# Nanobody designs against a Pasteurellaceae SMI1/KNR4 family protein

Target sequence: MESLRVYRDNGKIDISLINEFEKKMMVKLPSSYKYLISNHNFLRPENDVFDYVDLDGKINDRDICFLGYGEANPYNIYSKLELFPFYGDMKGIVPFGVSGNGDYICFDYRFLEVDEEPKVVLIYHDDYIQDADGTMNPVVNLVAKNFEEFIESLHD

Starting nanobody, numbered sequentially along the chain: QVQLQESGGGLVQPGGSLRLSCAASGSISSIDFVGWYRQAPGKQREPVAISYDEGVLDYAEPVKGRFTISRDNAQNKVYLQMNSLKPEDTAVYYCWLVDFRRREASWGQGTQVTVSS

Here is the predicted structure of the unmutated complex.
Amino acid sequence: MESLRVYRDNGKIDISLINEFEKKMMVKLPSSYKYLISNHNFLRPENDVFDYVDLDGKINDRDICFLGYGEANPYNIYSKLELFPFYGDMKGIVPFGVSGNGDYICFDYRFLEVDEEPKVVLIYHDDYIQDADGTMNPVVNLVAKNFEEFIESLHD
Amino acid sequence: QVQLQESGGGLVQPGGSLRLSCAASGSISSIDFVGWYRQAPGKQREPVAISYDEGVLDYAEPVKGRFTISRDNAQNKVYLQMNSLKPEDTAVYYCWLVDFRRREASWGQGTQVTVSS
């Protein structure tokens, strides 16, 4: 028995495709993520639900479908990146999954110390915070301290 | 259901320090998040400091470098050391925790911190 169960994937890919994305985004992706997706491109877990904490400190949940690499697909990571919100400075937020309602599951590098792994956050696709100068900022919700904890938290 | 009780609030002059303490009625060693929120008059409650575990901490930008969250899992306590306090830090401070396995978020009753010259 494994903690992660695969419902569907598009098989293995050359990790170079993920490394190209890593270089384009100018981040270091978690090694466990790269290993997982290189073996399960466009991964859809069976146990695909995770809990998160909203800005009010309340618990909610979402599902995840992992973005993939290398083939024309609505869930191609570059296609979703093109649609990623342009409001506010989204530098340092890197999507790696999408929920059924269109929210983004992301790595958060914005305030990362040099030796730290990125946190996992949830970004609402249709909700923003506008500051006094008119700049729109995403709603960023807490999910997990890193990718390994995120994977371990997935449930049915 | 874990119950939380804050202490250590009070009146302090700008530049002063306070240490808030939060006693939990049960174990916090397996809790997913513990931390502190605050609510200033006329504003929404906002996160201040969150501990994912002893080594993974997150702070609101206005308090970075001045506030330090820590925890004592053996005594089931969470602390907030607040240094270089400013009038803008005046708020009710709430201890908070989340247990995803029980789908529970727990809040303390709050402790008032007032920074005034």

All structures and effects here come from computational prediction, not from measurement.

## The hydrophobic center and its edges

Trial 1 makes Phe33Trp, Asp58Ser and Ala105Val in the starting binder, and predicted affinity falls sharply. Phe33, in CDR1, lies against target Val53 and Leu142, while Asp58 only grazes target Lys119, and Ala105 target Gly57 and Ile59. The variant cannot be placed reliably, so its contacts are unknown and no single edit can be blamed.

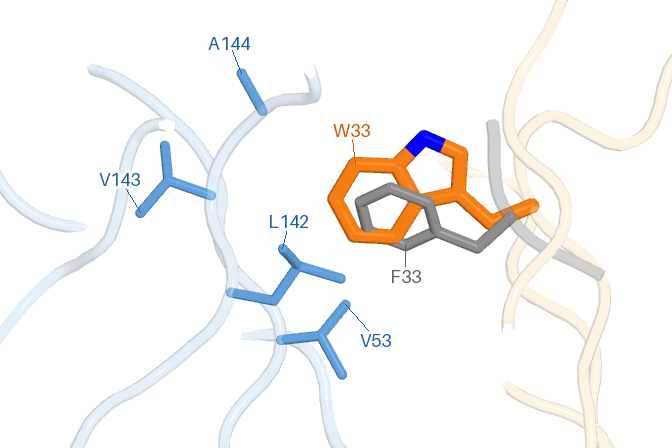
Phe33Trp near target Val53, Leu142, Val143 and Ala144, with the old side chain gray, the new one orange and target residues blue. These views use one predicted model apiece and draw its polar contacts as dashes; only those that persist from model to model count as bonds in the text.

Trial 2 pairs Leu57Met with Val98Ala for a predicted gain. In CDR2, Met57 brushes target Lys119, where leucine had no steady contact. In CDR3, Ala98 keeps valine's contact with target Ile59 but gives up Val53. The smaller side chain may relieve crowding, though either edit could be responsible. Both enter the parent, the best design so far.

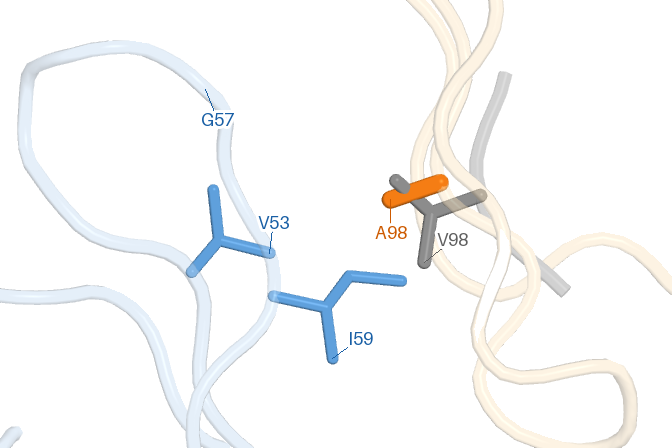
Val98Ala beside target Val53, Gly57 and Ile59.

Trial 3 combines Tyr52Trp, Phe100Leu and Arg103Pro, which are predicted to destabilize the complex greatly. In the parent, binder Tyr52 meets target Lys119, Ala144 and Lys145, and Phe100 covers target Asp51, Tyr52, Val53 and Ile59. Arg103 forms a salt bridge to target Asp51 and a hydrogen bond to His155, neither of which a proline side chain can make. No dependable pose emerges to separate these effects.

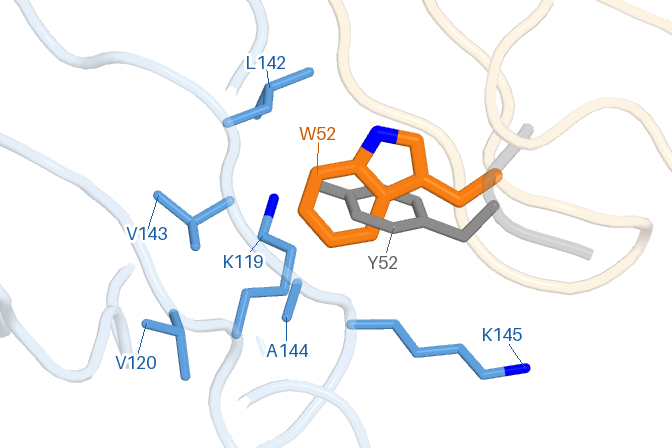
Binder Tyr52Trp near target Lys119, Leu142, Ala144 and Lys145.

Trial 4, with Phe33Met, Asp99Glu and Phe100Asp, gives a large predicted loss. Binder Asp99 only skims target Ile59, but the other edits remove both rings from target Val53. The variant's position is uncertain; one plausible cost is bringing a carboxylate up to hydrophobic residues and the like-charged target Asp51.

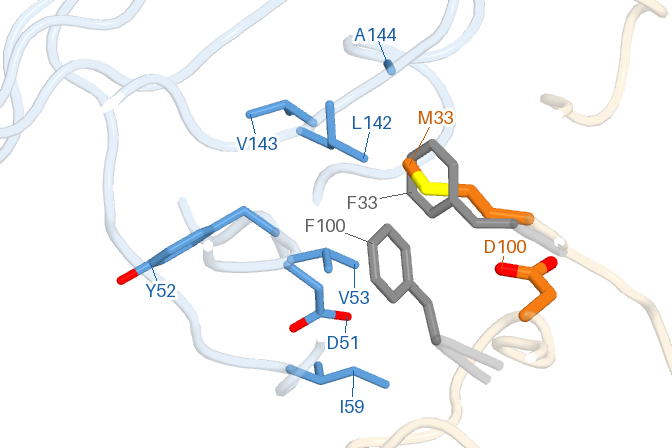
Phe33Met and Phe100Asp overlaid on the parent's pose, near target Asp51, Val53, Ile59 and Leu142.

In trial 5, Phe33Pro, Asp53Glu and Arg103Gln are computed to be strongly unfavorable. Proline removes the ring from target Val53 and Leu142, glutamate lengthens the binder's salt-bridge partner for target Lys145, and glutamine drops the charge facing target Asp51. Any could matter, and the model finds no convincing arrangement.

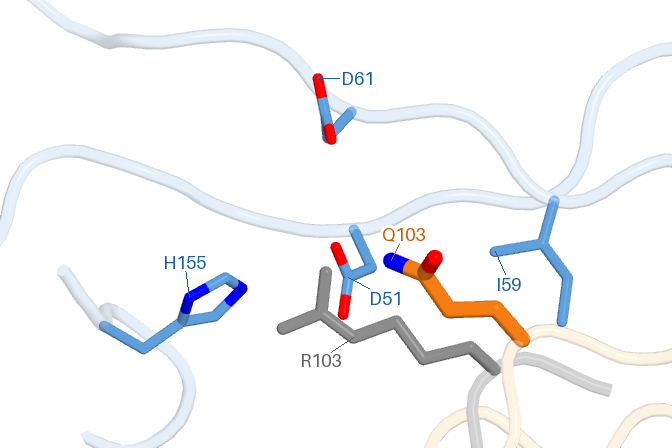
Arg103Gln with target Asp51, Ile59, Asp61 and His155.

## CDR3 against target Asp51 and Ile59

Trial 6 makes Ala98Leu alone, and predicted affinity drops steeply. Binder Ala98 rests against target Ile59, whereas the leucine variant has no reliable pose. Since this position has accommodated both valine and alanine, the likely explanation is a space too tight for a longer side chain.

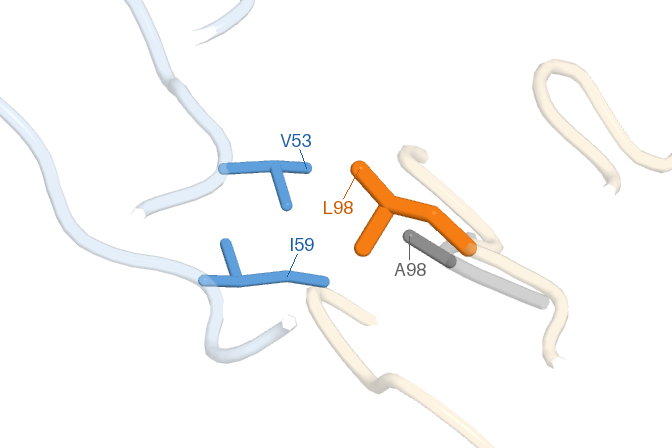
Ala98Leu overlaid on the parent's pose, beside target Val53 and Ile59.

Trial 7, Phe100Tyr, is a predicted loss. The ring keeps its contacts with target Asp51, Tyr52, Val53 and Ile59, and the residue adds hydrogen bonds to the backbone of Asp51 and Val143. The contacts alone do not explain the result. Perhaps the new bonds fail to repay the cost of stripping water from the hydroxyl.

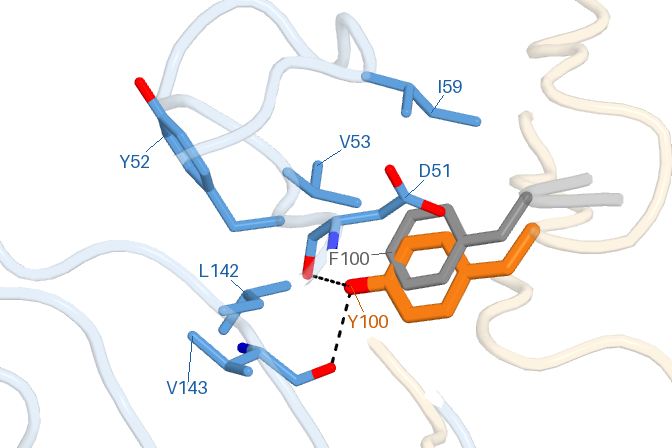
Phe100Tyr among target Asp51, Tyr52, Val53, Ile59 and Val143.

Trial 8 introduces Asp53Tyr, Ala98Met and Phe100Val, and the predicted loss is large. The edits remove the charge paired with target Lys145, lengthen the side chain facing target Ile59 and shrink the one covering target Val53. The pose is unresolved, but crowding by methionine would fit the leucine result at position 98.

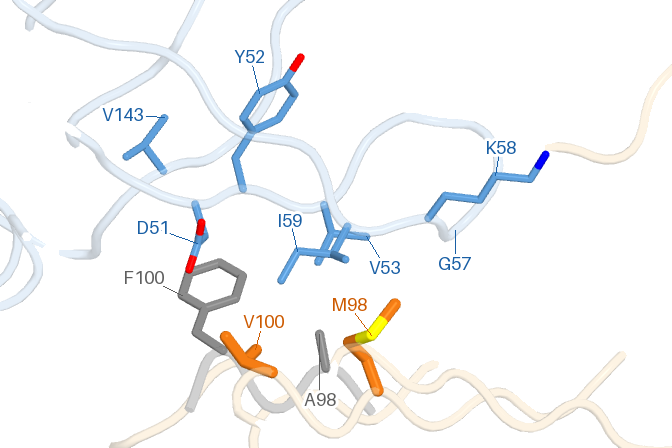
Phe100Val and Ala98Met near target Asp51, Tyr52, Val53 and Ile59.

## CDR2 and CDR1 along target Leu142 to Lys145

Trial 9 brings together Ile50Phe, Asp53Glu and Arg103Phe, and predicted affinity falls a long way. Binder Ile50 touches target Leu142, where a ring may be too bulky. Both salt bridges, to target Lys145 and Asp51, are also at stake, and phenylalanine cannot replace arginine's charge. Without a trustworthy pose, these remain possibilities.

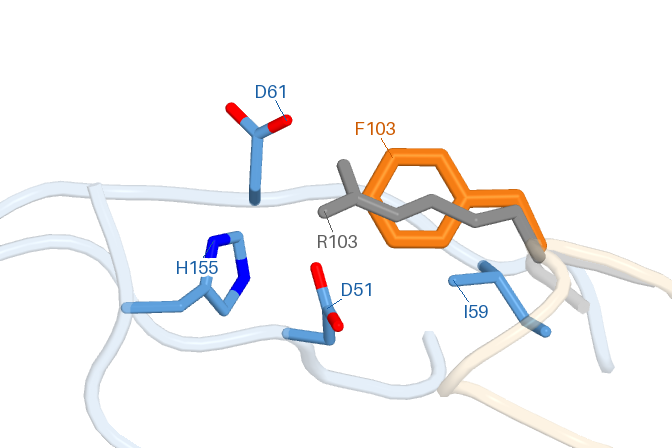
Arg103Phe overlaid on the parent's pose, near target Asp51, Asp61 and His155.

Trial 10 applies Phe33Tyr, Tyr52Asn and Glu104Tyr, which are computed to be highly unfavorable. Binder Glu104 has only a glancing contact with target Ile59. The other edits put a hydroxyl near target Val53 and Leu142 and take a ring away from target Lys119, Ala144 and Lys145. Either might weaken packing, but the variant cannot be positioned with confidence.

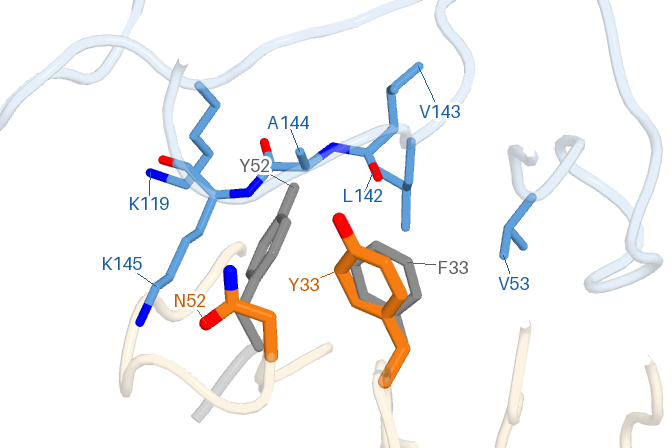
Binder Phe33Tyr and Tyr52Asn overlaid on the parent's pose, near target Val53, Lys119, Leu142 and Lys145.

Trial 11 makes Asp58Ser alone, which is predicted to stabilize the complex. In this parent, Asp58 leans on target Lys119 and forms a salt bridge with it; serine only grazes the lysine. Binder Asp32 also comes close to the like-charged target Glu149. Neither change explains the gain, although exposed salt bridges often contribute little. Ser58 is carried forward.

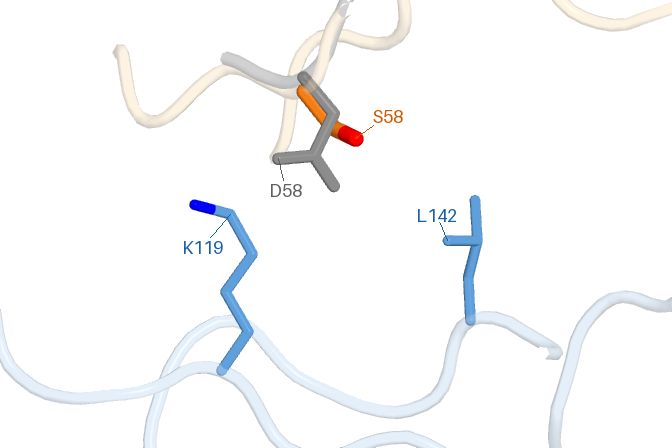
Asp58Ser beside target Lys119 and Leu142.

With Phe33Ile in trial 12, predicted affinity falls sharply. The parent's ring spans target Val53 and Leu142, while the isoleucine variant has no credible pose. Hydrophobicity alone seems insufficient: a short, branched side chain probably cannot cover this patch as a flat ring does.

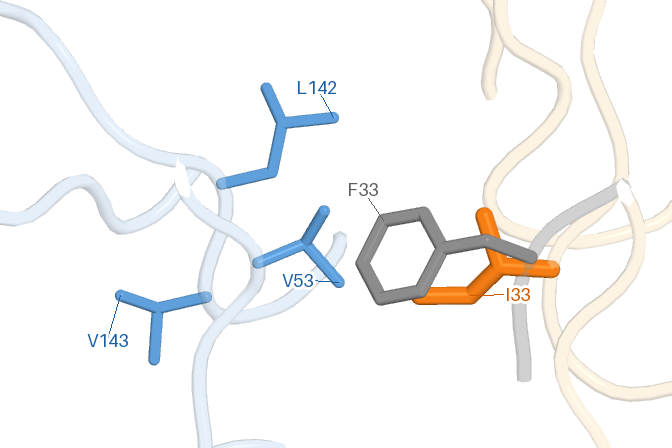
Phe33Ile overlaid on the parent's pose, near target Val53, Leu142 and Val143.

Trial 13 combines Phe33Tyr, Val56Ser and Phe100Leu for a large predicted loss. Binder Val56 lies against target Lys145, and serine offers less nonpolar surface there. Both phenylalanines on target Val53 change as well. The variant's placement is again unreliable, leaving the cause open.

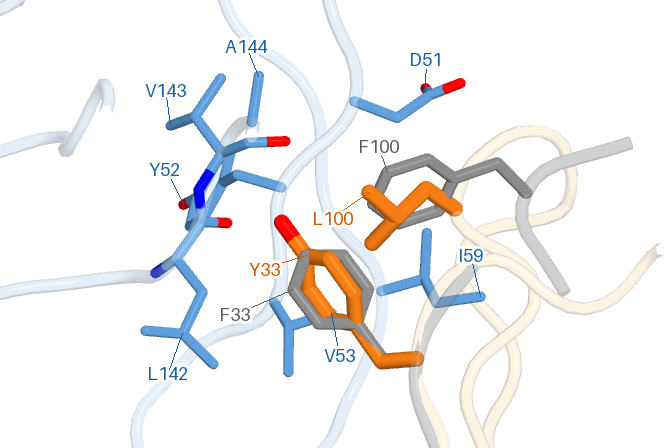
Phe100Leu and Phe33Tyr overlaid on the parent's pose, near target Asp51, Val53, Ile59 and Leu142.

In trial 14, Ile31Arg, Phe33Trp and Ala105Val are introduced, and predicted affinity rises. Trp33 keeps target Val53 and Leu142 and extends to Val143 and Ala144. Val105 settles against target Ile59, which alanine only brushed, while position 31 has no steady contact before or after. Binder Trp107 now meets target Gly57, Asp32 is no longer close to target Glu149, and Phe100 loses target Tyr52. Fuller hydrophobic packing may explain the gain, though no edit is isolated. All three join the parent.

This design contains every edit from trial 1, so their effect appears to depend on the background. Ala98 may leave room for the larger side chains, but Met57 and Arg31 also differ.

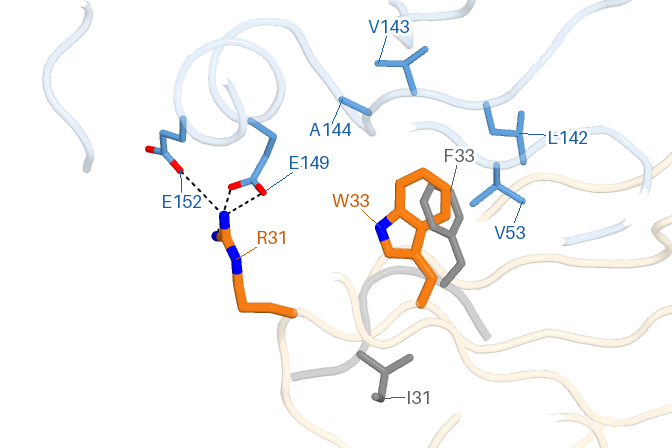
Phe33Trp and Ile31Arg with target Val53, Leu142, Val143, Ala144, Glu149 and Glu152.

Trial 15 makes Arg31Tyr, Asp53Asn and Trp96Asp, which are predicted to destabilize the complex severely. Binder Trp96 lies against target Val53 and Gly57 and hydrogen-bonds to the Gly57 backbone; aspartate has neither its broad surface nor its ring NH. Asparagine removes the charge facing target Lys145, while Arg31 has no steady contact to lose. No reliable pose shows which edit matters most.

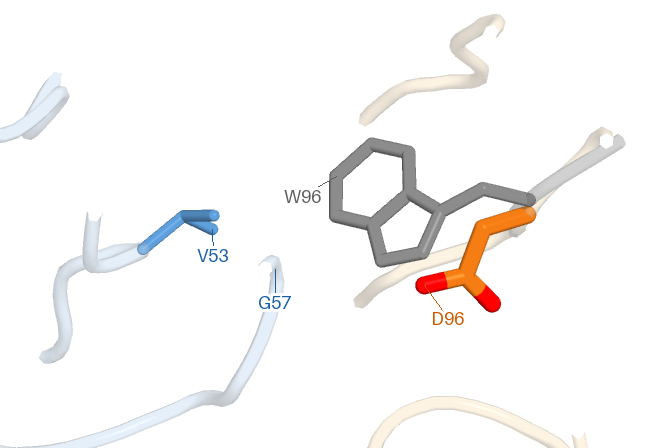
Trp96Asp overlaid on the parent's pose, beside target Val53 and Gly57.

## What the target asks of a binder

The best design comes from trial 14 and carries Ile31Arg, Phe33Trp, Leu57Met, Asp58Ser, Val98Ala and Ala105Val. Its interface is modelled with confidence, and its predicted gain over the start is large.

Final sequence: QVQLQESGGGLVQPGGSLRLSCAASGSISSRDWVGWYRQAPGKQREPVAISYDEGVMSYAEPVKGRFTISRDNAQNKVYLQMNSLKPEDTAVYYCWLADFRRREVSWGQGTQVTVSS

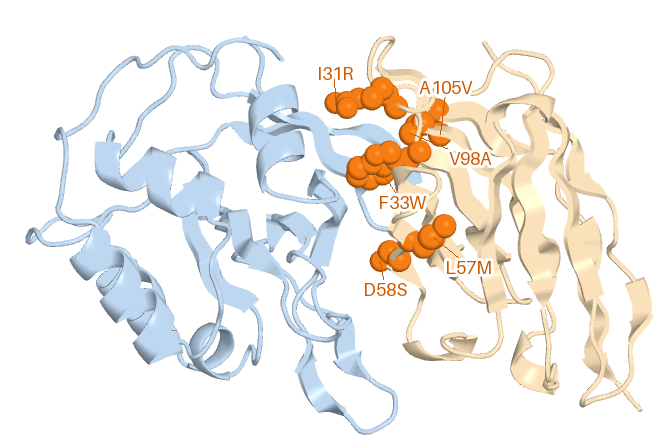
The final complex, with the target pale blue, the binder pale orange and side chains that differ from the start as orange spheres.

The predictions favor aromatic side chains around target Val53: binder Trp33 reaching Leu142 through Ala144, Trp96 at Gly57 and Phe100 at Ile59. Small hydrophobic residues, binder Ala98 and Val105, complete the cover of target Ile59, and Ile50 meets target Leu142.

At the edges, the best model places binder Tyr52 against target Lys119, Ala144 and Lys145, and pairs binder Asp53 with Lys145 and binder Arg103 with target Asp51 and Asp61. These are sensible to keep, although none was edited alone. At position 58, serine is favored over aspartate despite the lost salt bridge.

The clearest things to avoid are leucine at binder position 98, isoleucine at 33 and, less severely, tyrosine at 100, each a predicted loss by itself. Edits that fare badly as a group may still be favorable in another background.